# Fitting a minibinder to spermine/spermidine N-acetyltransferase

The target is a spermine/spermidine N-acetyltransferase from Psychromonas. Its site poses a mixed chemical problem: aromatic and aliphatic side chains lie among charged residues and exposed backbone groups. A binder has to cover the nonpolar surfaces while supplying partners for the polar groups it shields from water. Here the binder has 67 residues, arranged as two helices and a C-terminal loop. All structures and binding outcomes below are computed predictions, and none comes from an assay.

Target sequence: MRTMPDNIKICKKNQLDLLRAISIETYRDTFSNSNSETLMTHYFQDALNKEKLQAELNHPNSTFYFIYVAKKVAGFLKVNVMSAQTDIKDYHALEIERFYIRKSFLRKGLGKQLMNFTCDLARQENKEFIWLGVWENNIPALHFYKKMGFYKIGTHPFNMAGDIQTDLLLQKDL

Starting binder: MTEEEKEWEEWKKEVKKLINEKLKKLEKTVKELRKKADNEETEEIIKKLIILFFDKKGKVAVPDDPP

The predicted pose of the binder on its target:
């Protein structure tokens, strides 16, 4: 029996503007102290435009969720199943593609709360595991996911114009 | 502030520093590509590099709650 916590809700298709605003905010928080506002502005216009985000909201196998504190959105989650998964295409899995808590709402246990919701969601959908990709140098993320019961299952290298980067693939059994 | 909280904050600063270093390399690469050619094909390559960078670095940014 799925029980939705009172403070976690599906991001509805008509909440596009709110989703975009929070996505931009979390990206800016990630790149604070950067001198590259021009590049970020191009990214927001090209990759986080309303048409692309609306397509993601409309995808039948991808779902966004908001976590709230009172009536304010404190964070968001994007999960993918089946063919919407971005690397591993195992239909027994649920992928976490985006998982963010807004900076002003940190240290309130919301990350663990949102992770517990994700696990409950995956169990209710009869999924056997959750997986995600995380940049190998994102030590705080690796520490958080390890504490949530994730373990490394592989790597996915990618080439950024000669700069080879590696994502770690992490898995949590349910 | 506890020792675990100090360690967490230091790791976040280190990750942001590394991201900024790689972002500077991306900016340099974009400038060099534009010096070689200023046409639609080059601009599409630049857009793809920008998207790849921010999708990989931003999408994996972490909730800051220590467990």
């Amino acid at each position: 029996m799925r029980t939705m916590p009172d403070n976690i809700k599906i991001c509805k298709k008509n909440q596009l503007d709110l989703l975009r605003a929070i996505s931009i905010e979390t990206y800016r928080d990630t790149f604070s102290n950067s001198n590259s506002e021009t590049l970020m502005t191009h990214y927001f216009q090209d990759a986080l435009n309303k048409e692309k985000l609306q397509a993601e909201l409309n995808h039948p196998n991808s779902t966004f969720y908001f976590i709230y504190v009172a009536k304010k959105v404190a964070g968001f989650l994007k999960v993918n199943v089946m063919s919407a998964q971005t690397d591993i295409k195992d239909y027994h899995a649920l992928e976490i593609e985006r998982f963010y808590i807004r900076k002003s709402f940190l240290r309130k246990g919301l990350g663990k709360q949102l992770m517990n919701f994700t696990c409950d969601l995956a169990r209710q959908e009869n999924k056997e595991f959750i997986w995600l990709g995380v940049w190998e140098n994102n030590i705080p993320a690796l520490h958080f996911y390890k504490k949530m019961g994730f373990y490394k299952i592989g790597t996915h290298p990618f080439n950024m114009a000669g700069d080879i980067q590696t994502d770690l693939l992490l898995q949590k059994d349910l | 502030m506890t020792e675990e909280e100090k360690e967490w904050e230091e790791w976040k600063k280190e990750v942001k520093k590394l991201i900024n270093e790689k972002l500077k390399k991306l900016e340099k690469t974009v400038k060099e590509l534009r010096k070689k050619a200023d046409n639609e094909e080059t601009e599409e390559i630049i857009k793809k590099l920008i998207i790849l960078f921010f999708d990989k670095k931003g999408k994996v940014a972490v909730p800051d709650d220590p467990p």

Each step mutates the binder and compares the result with the parent, meaning the best design so far.

## The second helix and its flanks

Step 1 combines T29I in the first helix with D65P in the loop, and predicted binding is about unchanged. Isoleucine rests against target A161, which threonine only grazes. Proline gives up the aspartate's hydrogen bonds to the backbone of target R107, L110 and G111, and lies against target L106 and R107 instead. Added packing may offset the lost polar contacts. The starting design remains the parent.

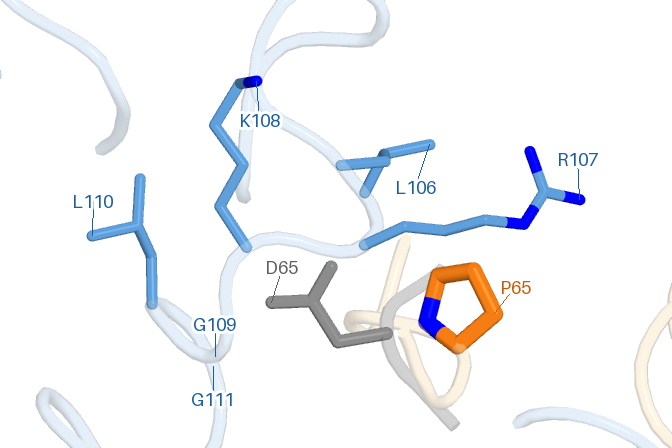
D65P beside target L106 through G111, with the old side chain in gray, the new one in orange and target residues in blue. In every panel, a dashed line is a polar contact in that particular model; the discussion ignores those that don't recur across predictions.

Step 2 makes F53L and F54Y in the second helix, giving a far poorer predicted binder. In the parent, F53 touches target F31 and M160, while binder F54 nestles among target Y27, F31, L39, M40 and Y43. The variant cannot be placed reliably, so its contacts are unknown. Losing one ring could loosen this hydrophobic cluster, and burying a hydroxyl on the other could also be costly.

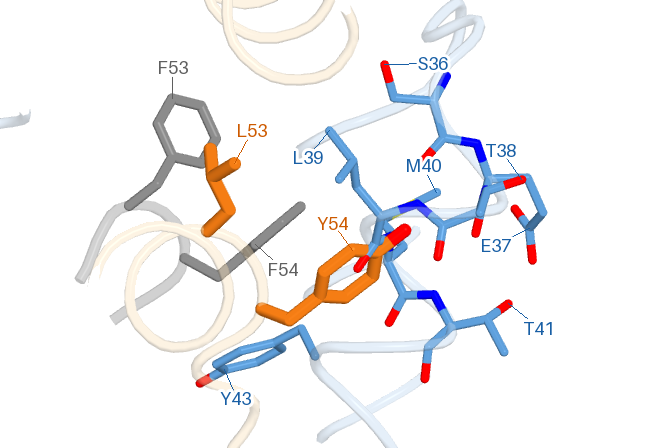
F53L and F54Y overlaid on the parent's pose, near target S36, L39, M40 and Y43.

Step 3 tries I51A in the same helix, and the modelled interaction gets much weaker. Binder I51 leans on target A47. No dependable structure emerges for the variant, but a plausible reading is that alanine's methyl group is too short to preserve the packing. Even a residue with a modest footprint can matter greatly.

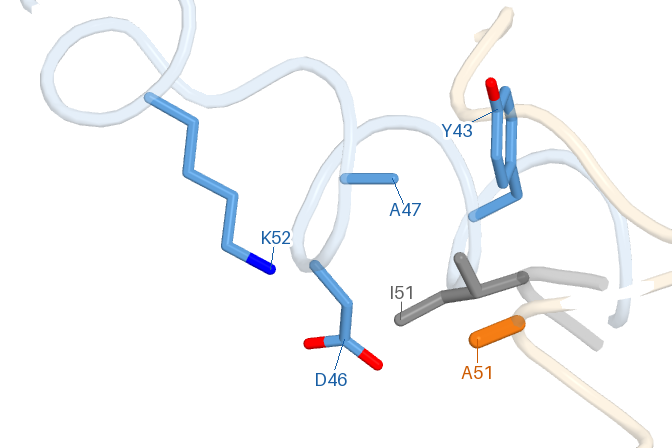
I51A superimposed on the parent's pose, with target Y43, D46, A47 and K52.

Step 4 introduces K47Y, one helical turn away, which is computed to be strongly unfavorable. The parent's lysine lies against target D46, although no salt bridge is modelled, and the tyrosine's placement is uncertain. A flexible, positive side chain probably suits this acidic neighbor better than a bulky neutral ring.

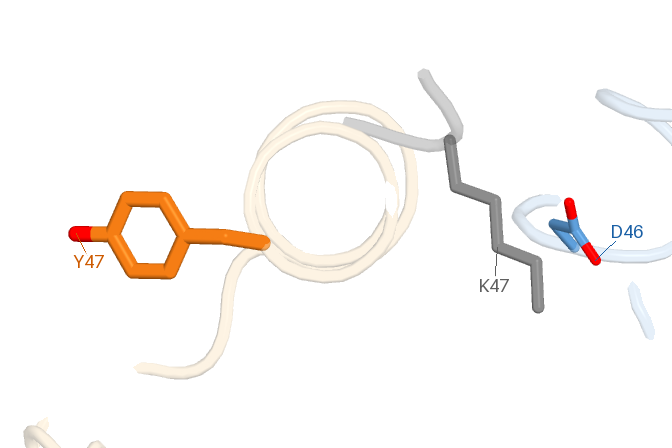
K47Y laid onto the parent's pose beside target D46.

Step 5 makes F54M alone, and the variant is predicted to bind far more weakly. Methionine is hydrophobic, but it lacks the flat ring that meets target Y27, F31 and Y43, and it yields no trustworthy pose. This single mutation suggests that the pocket needs phenylalanine's shape as well as its nonpolar character.

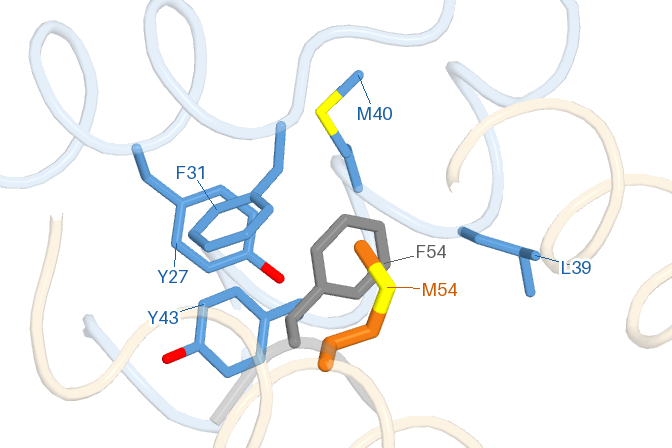
F54M among target Y27, F31, L39, M40 and Y43.

Step 6 pairs E27Q in the first helix with F53L, and the result is a much poorer predicted binder. Binder E27 hydrogen-bonds to target S36 and touches target L39. The new contacts are unresolved, though glutamine could in principle make a similar hydrogen bond. Because step 2 also contains F53L, suspicion falls on the loss of that ring, without clearing E27Q.

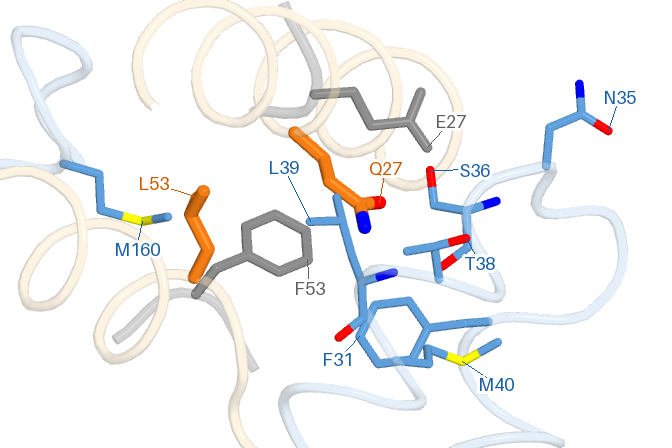
E27Q and F53L overlaid on the parent's pose, with target F31, S36, L39 and M160.

## The first helix and the C-terminal loop

Step 7 combines V15L in the first helix with V62S in the loop, and the pair is computed to be highly unfavorable. Both valines contact target P140, with binder V15 also reaching target N138 and binder V62 reaching target A141. The variant has no reliable placement. Leucine may fit poorly, or serine may remove useful nonpolar surface, and this step cannot separate the two.

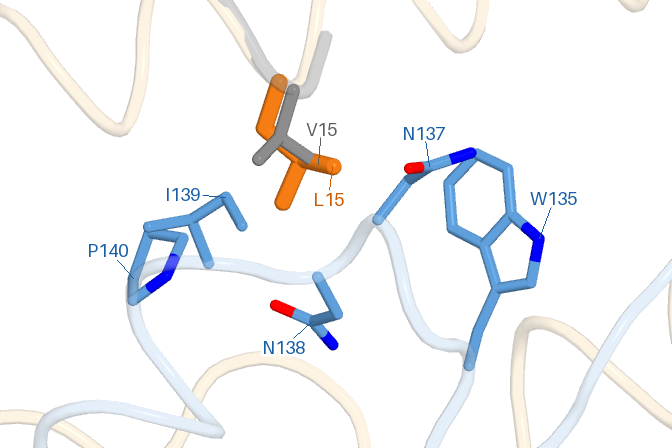
V15L near target W135, N138 and P140.

With W11Q in the first helix and A61W in the loop, step 8 makes the modelled interaction far weaker. Binder W11 spreads across target I139, P140 and H143, while the small binder A61 sits against target Y100. Glutamine probably covers less of the first patch, and tryptophan may crowd the second, but there is no credible pose to confirm either idea.

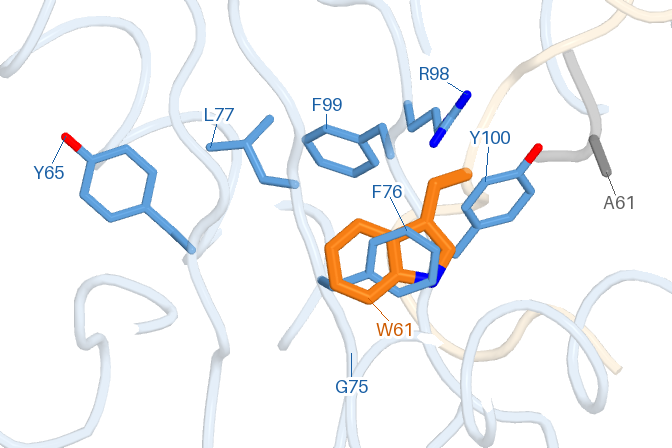
A61W superimposed on the parent's pose, near target R98, F99 and Y100.

Step 9 tests W11Y with the loop mutation D64M, and this design is predicted to bind much more weakly. Tyrosine offers a smaller aromatic surface to the patch around target P140, while methionine replaces an aspartate that touches target L106. Where either new side chain settles is unclear. Steps 8 and 9 are consistent with a need for binder W11, though neither isolates it. The parent is still the starting design.

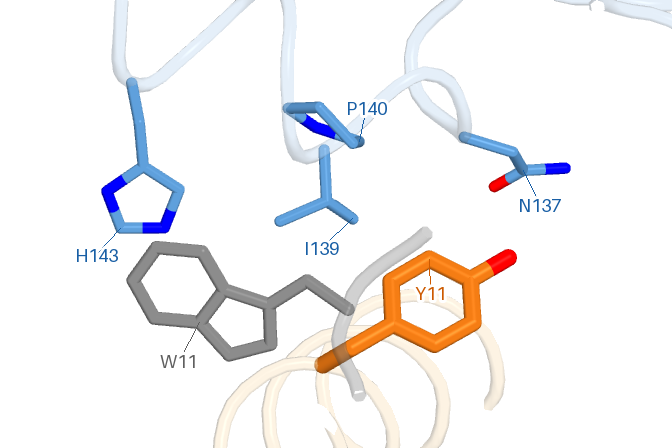
W11Y with target N137, I139, P140 and H143.

## The end of the second helix

Step 10 makes T29M and K59M, leaving the modelled interaction about as strong as the parent's. Binder M29 only skims target M160, A161 and D163, much as threonine skims target A161. At position 59, lysine's contacts with target E97 and R98, including a salt bridge to the glutamate, give way to methionine against target W135.

Nearby, binder K57 loses its contacts with target F31, W135 and Q165, while the backbone of binder G58 gains a hydrogen bond to target N138. These exchanges appear to balance, suggesting that the salt bridge is replaceable. Neither mutation is kept.

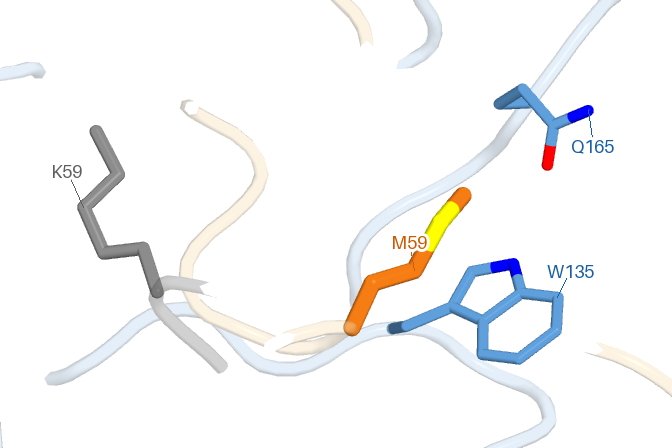
K59M near target W135 and Q165, with the parent laid onto the variant's pose.

Step 11 makes K59Y and the adjacent V60Q, giving a better predicted binder. Tyrosine also surrenders the salt bridge, but it meets target F31 and W135 and hydrogen-bonds to target Q165. Where valine touches target V134, glutamine lies against target Y27, F31 and Y100 and hydrogen-bonds to both tyrosines.

Each new side chain combines packing with hydrogen bonding, which plausibly suits a surface of rings and polar groups. Their separate contributions are unknown, and both pass into the new parent.

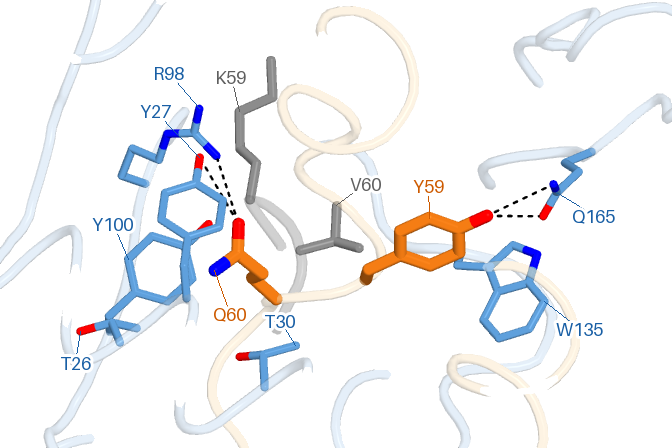
K59Y and V60Q among target Y27, Y100, W135 and Q165, with the previous binder laid onto the new pose.

## The middle of the first helix and the surrounding interface

Step 12 places N20Y in the first helix and is computed to be strongly unfavorable. The asparagine makes only glancing contact with target N33, and the variant cannot be positioned with confidence. The contacts do not explain so large an effect. N20 stays in the binder.

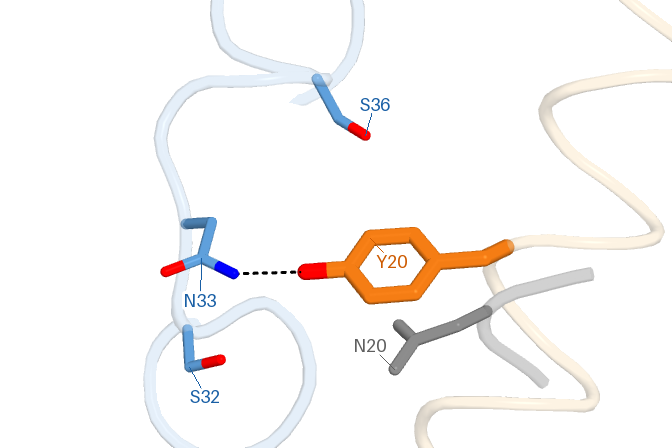
N20Y beside target S32, N33 and S36.

Step 13 makes V15F, and the design is predicted to bind more tightly. Phenylalanine touches the same target residues as the current parent's valine: W135, N138 and P140. Its broad face probably covers them more fully, since aromatic rings pair well with both tryptophan and proline. Elsewhere, binder Y59 gains contact with target R98 and binder Q60 with target V134, while binder W8 loses target H143.

The leucine in step 7 comes with a second mutation and a different parent, so it remains open whether extra bulk helps here without a ring. V15F is carried forward.

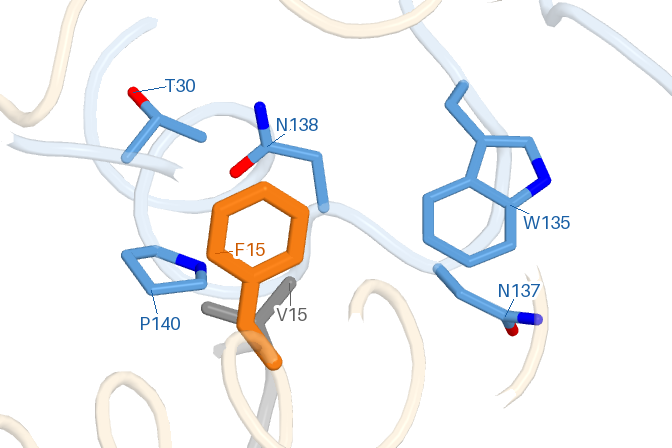
V15F with target T30, W135, N137, N138 and P140.

Step 14 combines E27L in the first helix with D55H in the second, and the modelled interaction gets weaker. Position 27 trades contacts with target N35 and L39 for target S36 and M40. Binder D55 touches and hydrogen-bonds to target Y43, whereas histidine bonds to target R98.

The neighbors shift too: binder L26 loses target L39, binder L52 loses target F158, and the backbone of binder F54 loses a hydrogen bond to target Y27. Those losses may outweigh the new contacts, which include a bond from binder R34 to target Y43. The parent is retained.

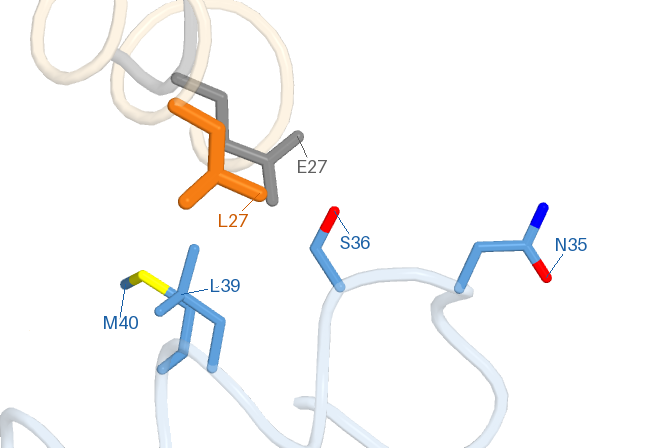
E27L near target N35, S36, L39 and M40.

Step 15 pairs I19L in the first helix with P63I in the loop, and the combination is computed to be favorable. Leucine keeps the contacts with target F31 and W135 and adds target T30. Isoleucine at position 63 stays against target F144 but drops proline's contact with target A141. Binder E14 also comes to touch target I139.

Leucine's different branching may improve the fit, or removing proline may let the loop settle more comfortably. Neither mutation can be credited alone, and both join the parent.

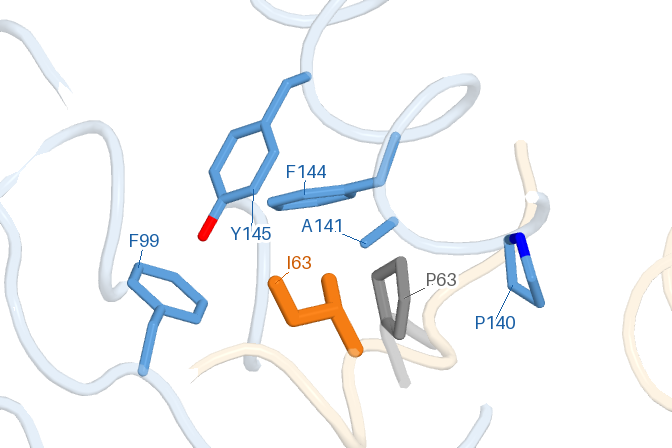
P63I with target F99, P140, A141, F144 and Y145.

Step 16 makes F53L and K56M in the second helix, producing a far poorer predicted binder. Binder K56 lies along target F158 and forms a salt bridge with target D167, which neutral methionine cannot reproduce. F53L again removes the ring beside target F31 and M160. The variant's arrangement is uncertain, and either loss could be responsible, so neither mutation is kept.

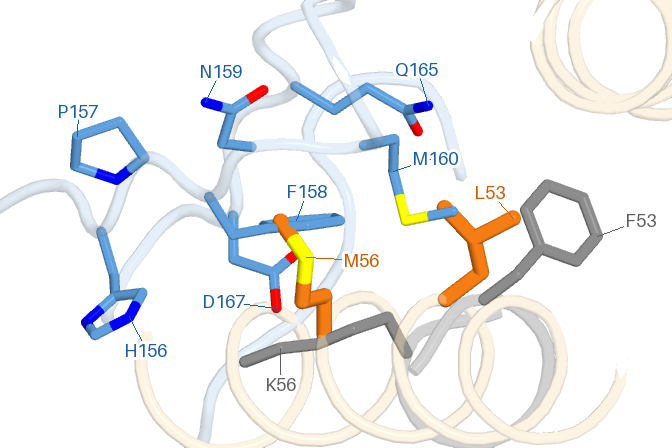
F53L and K56M overlaid on the parent's pose, with target F158, M160, Q165 and D167.

## The whole interface

The best design in the series is the one from step 15. It carries V15F, I19L, K59Y, V60Q and P63I, and is predicted to bind far more tightly than the starting design, with a confidently modelled interface.

Best binder: MTEEEKEWEEWKKEFKKLLNEKLKKLEKTVKELRKKADNEETEEIIKKLIILFFDKKGYQAVIDDPP

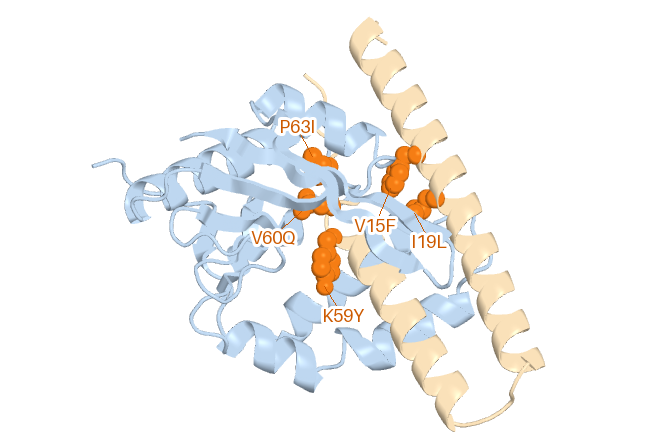
The final complex, with the target in pale blue, the binder in pale orange and side chains that differ from the start as orange spheres.

The predictions favor a substantial hydrophobic face on the binder's second helix. That means phenylalanine at 54 for the pocket around target Y27, F31 and Y43, isoleucine at 51, and probably phenylalanine at 53, although F53L is never tested alone. Around this face, the best design keeps lysines at 47 and 56 near target D46 and D167, and an aspartate at 55 bonded to target Y43.

On the first helix, they favor broad rings against the surface around target W135 and P140. Phenylalanine at 15 has the most direct support, and tryptophan at 11 appears worth preserving. Leucine at 19 and isoleucine at loop position 63 are favored as a pair, each offering aliphatic surface to target aromatics.

At binder positions 59 and 60, the favored pair can both pack and hydrogen-bond. Their exact partners are less certain, because they shift between models. In the final complex, binder Y59 lies against target E97 and R98, while binder Q60 bonds to target Y145 and the backbone of target I96 and E97.

The predictions argue against trimming binder I51 to alanine, removing the ring at 54, or placing tyrosine at 20 or 47. Overall, they favor keeping the existing hydrophobic anchors, covering the target's rings more fully, and supplying polar partners where those rings meet charges and backbone.